# Side-chain replacements in a minibinder against ribonuclease HI

The target, ribonuclease HI from Enterococcaceae: MLNVYTDGASAGNPGPSGLGLLITGENIHQQINLPLPDMDNHEAEWVAICYALHYLIKNNDTNQTIILHSDSKTAMQIIQQNQTKKPKFKPYLNFIQAHTDFFPLILFQWIPEKQNKGADSLAKQGLQQAKNCSNQEKLAKSIAFLHEA

The starting minibinder, 87 residues long: HPNLTPEERIQERRDYLENEKEAHERMVRTLALVMRIIRGKLKYYEGVAPNPIFVFILKRQYKIAKRDRKRHKAAIPILEAQIAALN

Folding the sequences together gives this model.
Amino acid sequence: MLNVYTDGASAGNPGPSGLGLLITGENIHQQINLPLPDMDNHEAEWVAICYALHYLIKNNDTNQTIILHSDSKTAMQIIQQNQTKKPKFKPYLNFIQAHTDFFPLILFQWIPEKQNKGADSLAKQGLQQAKNCSNQEKLAKSIAFLHEA
Amino acid sequence: HPNLTPEERIQERRDYLENEKEAHERMVRTLALVMRIIRGKLKYYEGVAPNPIFVFILKRQYKIAKRDRKRHKAAIPILEAQIAALN
């Protein structure tokens, strides 16, 4: 079983952004941060969730129970409802729907922000890398996976 | 924390322990849900749409979820005792 913690961070609305991913399990402890192109905080949260699925699939970590934790109440509610009227979030939800079939069991769980400090710290590290880069075309490579099959 | 009073340090530790306890309580409930979902999926893949690979994986994941739920549940009274020991 893996516990996957995700968070997004943004310095503006939109502004420099980053994601954090903390993966914990039996003898597994992985910490990932990634700089993102300019986006708002809600988009960064969604990108972090999508990136978690991509990362697990790419690394062949799908054949166990996955519990994905997020402090985004909005994202967790939309995923549980499996629909949204907000066009901005629809592409991220579509990505998640298309990729959950790789997992025998994946569960999405809301957690309070105070229980997500590890992923928050990693997201802030990714944000700082984005501030240091400022090349939006180079940063956009971090989200190229959203357009892949 | 060199800038905190003794009472502020105790309250910060109480908040930390209460937060850890709440996280364990949440995991106890979530893993009970996981075990229920796995039982439903096993019925489906053993009967309706046979998939021996998924059956093997899901049976293993059920045992792990049951074990991990017991571990989270056992942490709660330990944390309660630590909270009760604070002045």

The site centred on target strand residues I67, L105, L107 and Q109, bordered by M1, the N63–T65 loop, P104 and the helical K114 and Q115. Binder helix 1 ran from target Q115 across the strands, while helix 2 covered the loops. All structures and binding changes here were computed from predicted interfaces, and none was measured.

1. V34M raised computed binding and became the current lead. On helix 1, valine had only grazed the target, whereas methionine settled against target M1, T65, I67 and L107. Its extra reach probably outweighed the loss of binder L33's contact with target L107.

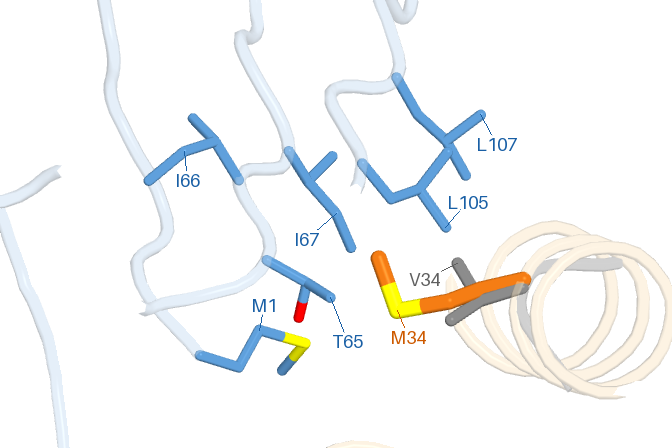
V34M beside target M1, T65, I67 and L107, with the old side chain gray, the new one orange and target residues blue. Here and below, any dashes link polar atoms that lie close in one sampled model; a bond that most other predictions lack is treated as absent in the text.

2. R26Y/Q61W sent computed binding sharply down. Binder R26 had rested against target Q109 and P112, and binder Q61 had hydrogen-bonded to target T65 and the M1 backbone. The mutant could not be placed reliably, and neither aromatic replacement could be blamed alone.

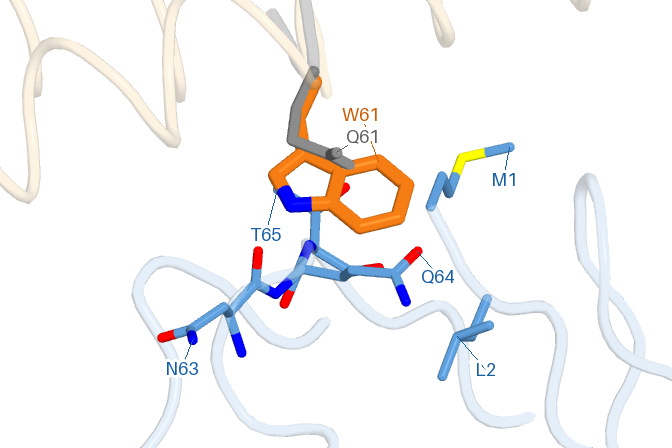
Q61W laid onto the earlier design's pose, near target M1, Q64 and T65.

3. With E22Y, the modelled interface deteriorated greatly. The helix 1 glutamate had just brushed target P112 and Q115. Tyrosine leaned on P112, but binder A23 lost target Q115, so the ring may have disturbed this end of the site.

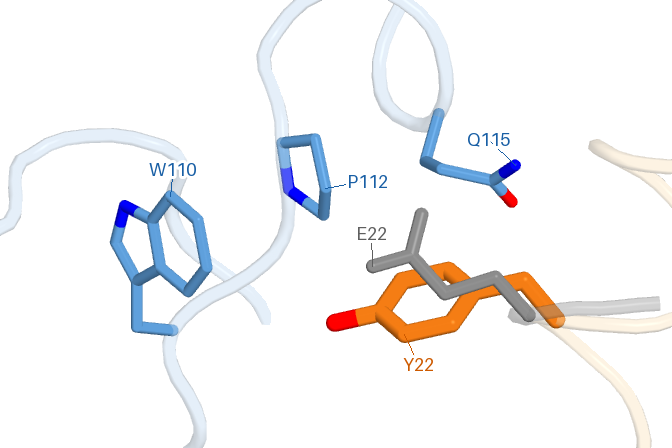
E22Y near target W110, P112 and Q115.

4. M27G was expected to reduce affinity severely. The methionine had only skimmed target N3, I67, H69 and Q109, yet without it no dependable binding arrangement emerged. It may have supported helix 1 or filled space over the strands.

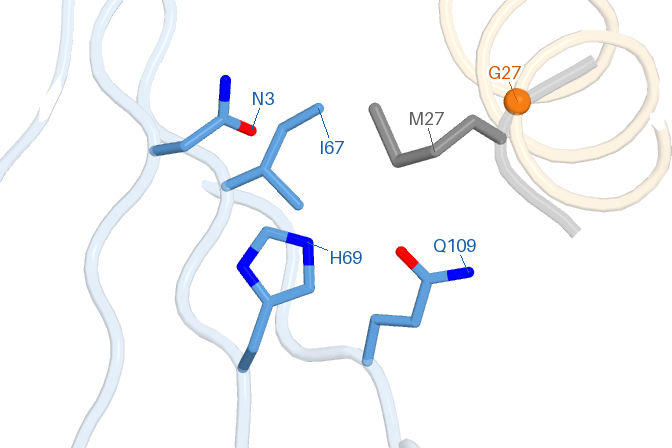
M27G facing target N3, I67, H69 and Q109.

5. L31H/L58S brought a steep fall in computed binding. Binder L31 had touched target M1, and binder L58 target P104, while the mutant's placement was uncertain. Losing hydrophobic surface on both helices was a plausible cause, though the effects were not separated.

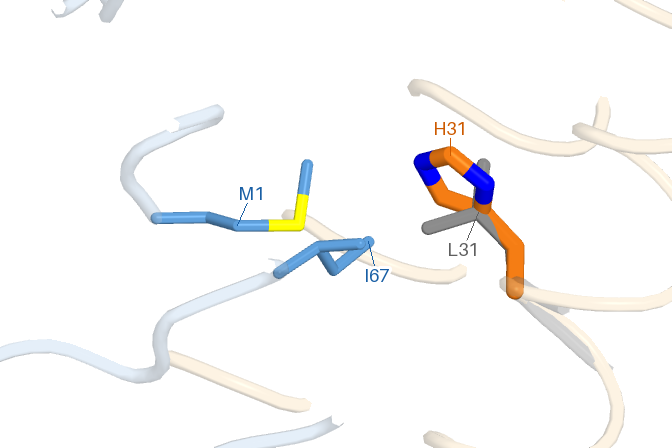
L31H laid onto the earlier design's pose, beside target M1 and I67.

6. I64V made the modelled interface much worse. Both side chains, on helix 2, made only glancing contact with target M1, so the contacts did not explain the cost of so small a change.

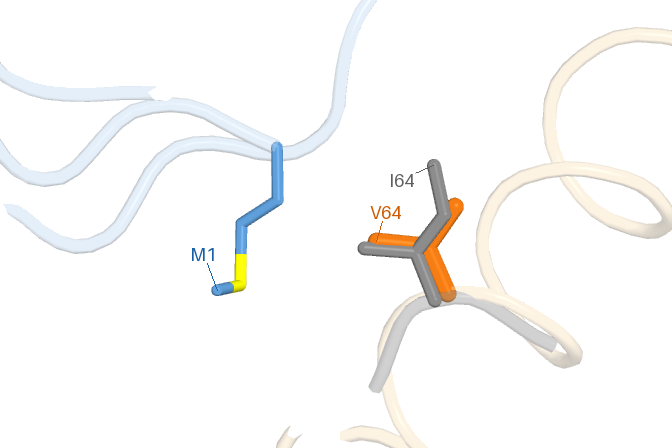
I64V next to target M1.

7. After Q61I, computed binding went far down. Isoleucine lay against target Q64 and L105 but could not reproduce glutamine's hydrogen bonds to target M1 and T65, probably leaving polar groups unpartnered. Farther off, binder N19 and A23 lost their hold on target Q115.

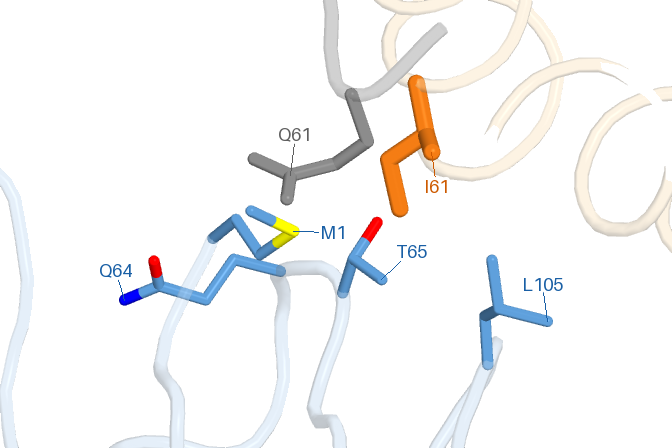
Q61I among target M1, Q64, T65 and L105.

8. M34A greatly reduced expected affinity. Alanine fell short of target M1, T65 and I67 and scarcely reached L105 and L107, presumably leaving a central gap. Binder Q61 also lost its hydrogen bond to the target M1 backbone.

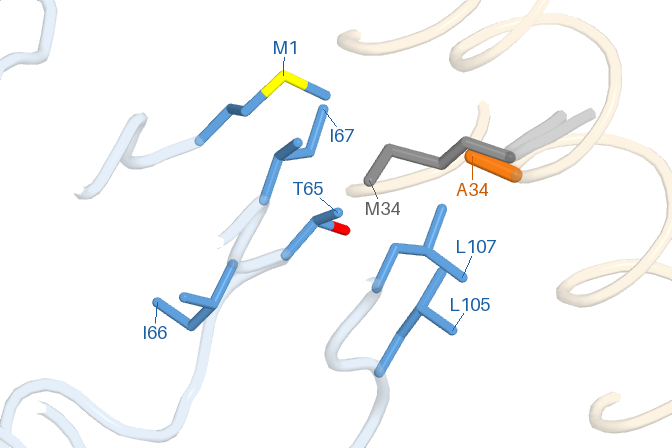
M34A opposite target M1, T65, I67, L105 and L107.

9. With Q61D, the modelled interface improved, and the replacement joined V34M in the current lead. Aspartate kept the hydrogen bonds to target T65 and the M1 backbone, while binder R60 gained bonds to target Q64 and the N63 backbone. The shorter side chain may have let helix 2 sit more snugly against this loop.

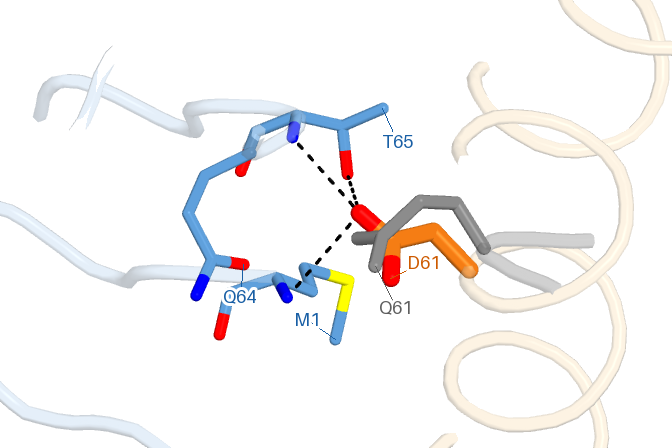
Q61D beside target M1, Q64 and T65.

10. M34Q left computed binding about level, so methionine stayed. Glutamine still reached target I67 and hydrogen-bonded to target T65, although binder R26 and T30 lost interactions with target Q109. Taken with valine and alanine, this suggested that length mattered more here than a purely hydrophobic character.

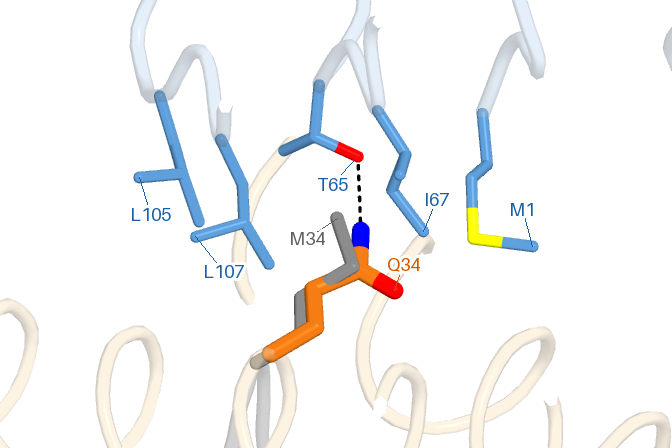
M34Q near target M1, T65 and I67.

11. F54A made little difference to expected affinity and was not kept. The helix 2 ring had covered target F103 and P104, whereas alanine made no lasting contact. That patch apparently contributed little.

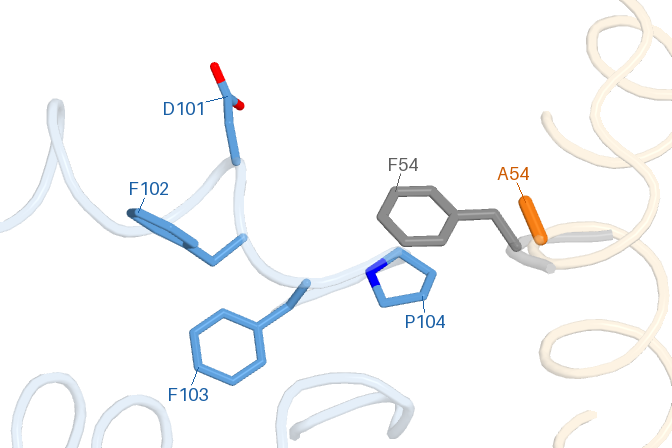
F54A alongside target F102, F103 and P104.

12. I37M/D61P caused a large deterioration in the modelled interface. Binder M37 kept target L105 and added L107, but proline, though touching target T65, lost all of aspartate's hydrogen bonds. That loss and proline's tendency to distort helices were the likelier causes, although neither replacement was tested alone.

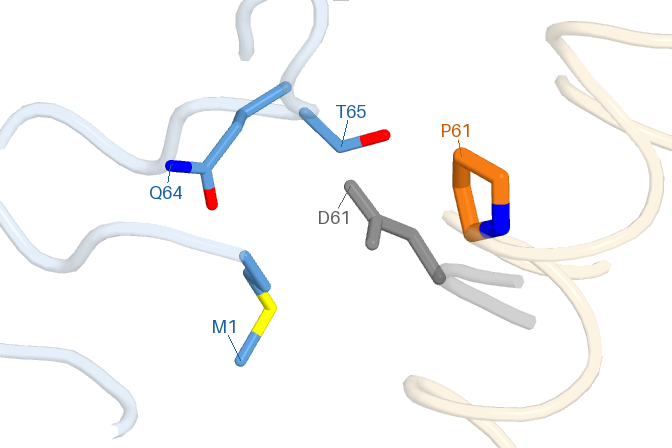
D61P next to target M1, Q64 and T65.

13. I37W/L58V was expected to enhance affinity, and both replacements entered the current lead. Tryptophan lay on target L105 as isoleucine had, while valine largely withdrew from target P104. Binder Y45 gained a hydrogen bond to the P104 backbone, and binder R26 traded target Q109 for I111 and Q115. This mutant alone could not apportion the credit.

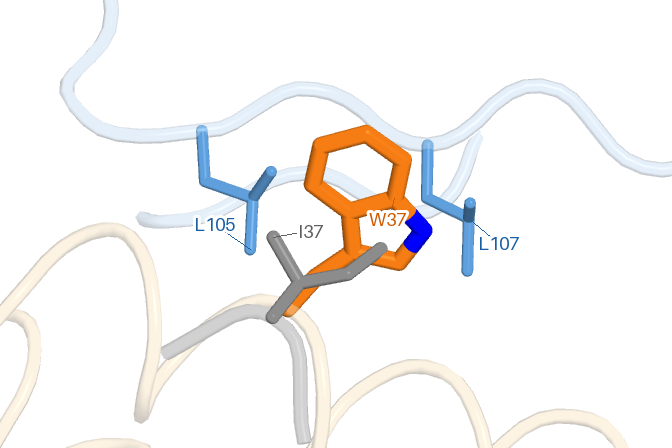
I37W beside target L105 and L107.

14. W37I lowered computed binding. Because binder V58 remained, this isolated a contribution from tryptophan. Either side chain met target L105, but with isoleucine, binder L33, M34 and K41 lost target L107, T65 and L105, respectively. Despite gains elsewhere in the mutant, the broader ring seemed to seat helix 1 better.

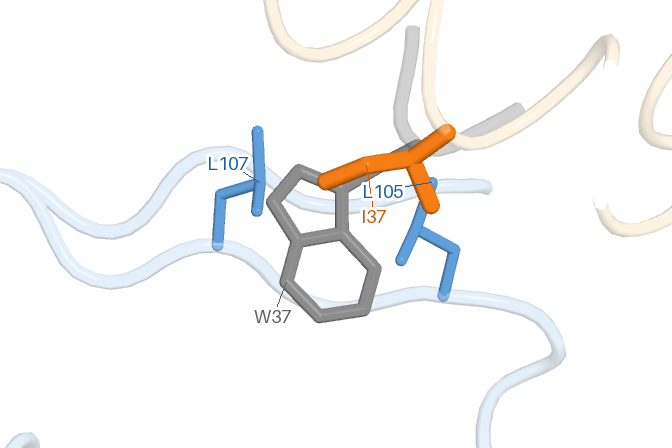
W37I beside target L105 and L107.

15. With D61Q, computed binding dropped steeply. Glutamine still hydrogen-bonded to target T65 but here missed the M1 backbone, and binder N19 lost its bonds to target K114 and Q115. This supported the idea that the shorter, charged aspartate fitted better.

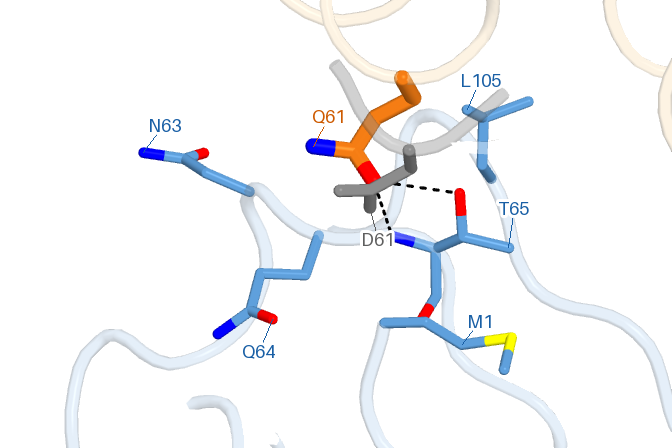
D61Q among target M1, Q64, T65 and L105.

16. I57W worsened the modelled interface. On helix 2, isoleucine had spanned target N63, Q64 and P104, of which tryptophan kept only N63. Binder R60 also lost its bond to target Q64, suggesting that the ring was too bulky between these loops.

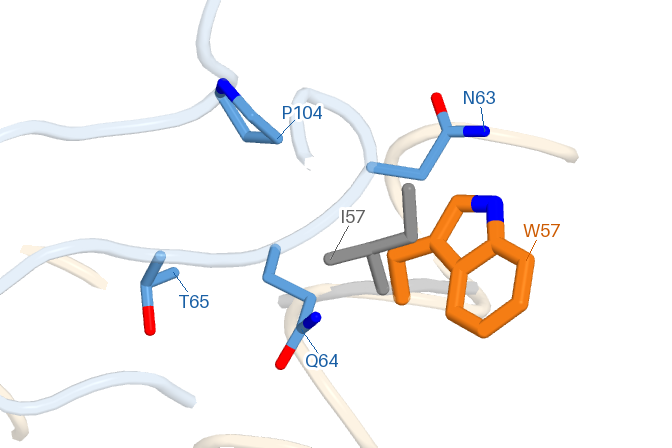
I57W near target N63, Q64 and P104.

17. For M27N, expected affinity was far lower. Methionine's light contact with target N3 and H69 disappeared and the binder shifted, with its N19 losing bonds to target K114 and Q115. As with glycine, the result hinted that methionine helped set the binder's position.

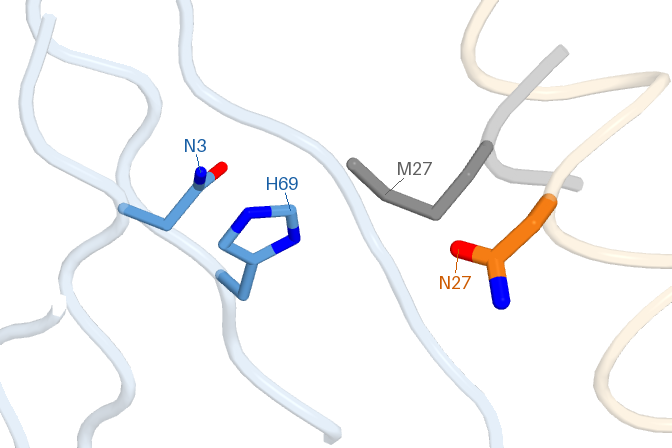
M27N facing target N3 and H69.

18. M34V/F54M took computed binding down. Valine kept target I67 but gave up M1, T65, L105 and L107, while binder M54 touched target P104 and L105 instead of F103 and P104. The earlier single replacements pointed to position 34 as the likelier cause.

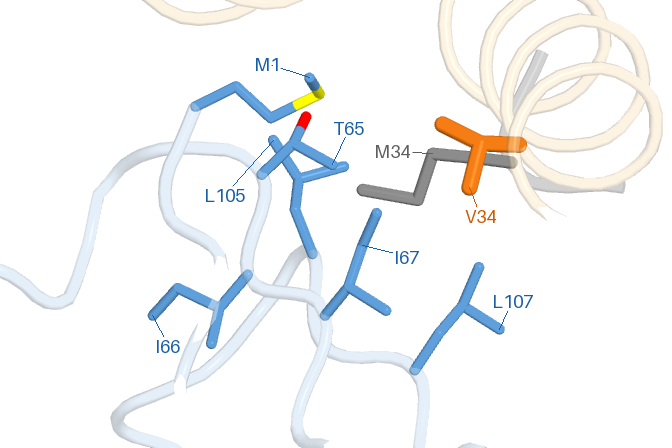
M34V opposite target M1, T65, I67, L105 and L107.

The best design overall was mutant 13, carrying V34M/I37W/L58V/Q61D, with computed binding far above the start and a confidently predicted interface.

Its sequence: HPNLTPEERIQERRDYLENEKEAHERMVRTLALMMRWIRGKLKYYEGVAPNPIFVFIVKRDYKIAKRDRKRHKAAIPILEAQIAALN

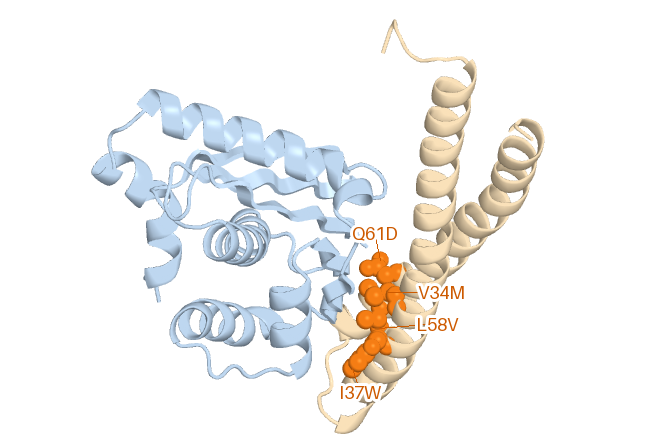
The whole final complex, with the target pale blue, the binder pale orange and side chains that differ from the start as orange spheres.

Against this target, the predictions favored a long, flexible side chain at binder position 34, methionine or glutamine, reaching target T65 and I67. They preferred tryptophan at binder 37 over target L105, and at binder 61 a short hydrogen-bond acceptor, aspartate, facing target T65 and the M1 backbone. Around this centre, binder N19 and R26 held the target's Q115 end, while binder Y45 and R60 hydrogen-bonded to its loops, though their individual contributions were not isolated.

The predictions also favored keeping binder E22, M27, I57 and I64, even where their contacts looked slight, whereas the ring of binder F54 was dispensable. The binder changes to avoid were short side chains at 34, small or polar ones at 27, bulky aromatics at 22 or 57, and anything at 61 that gave up its hydrogen bonds.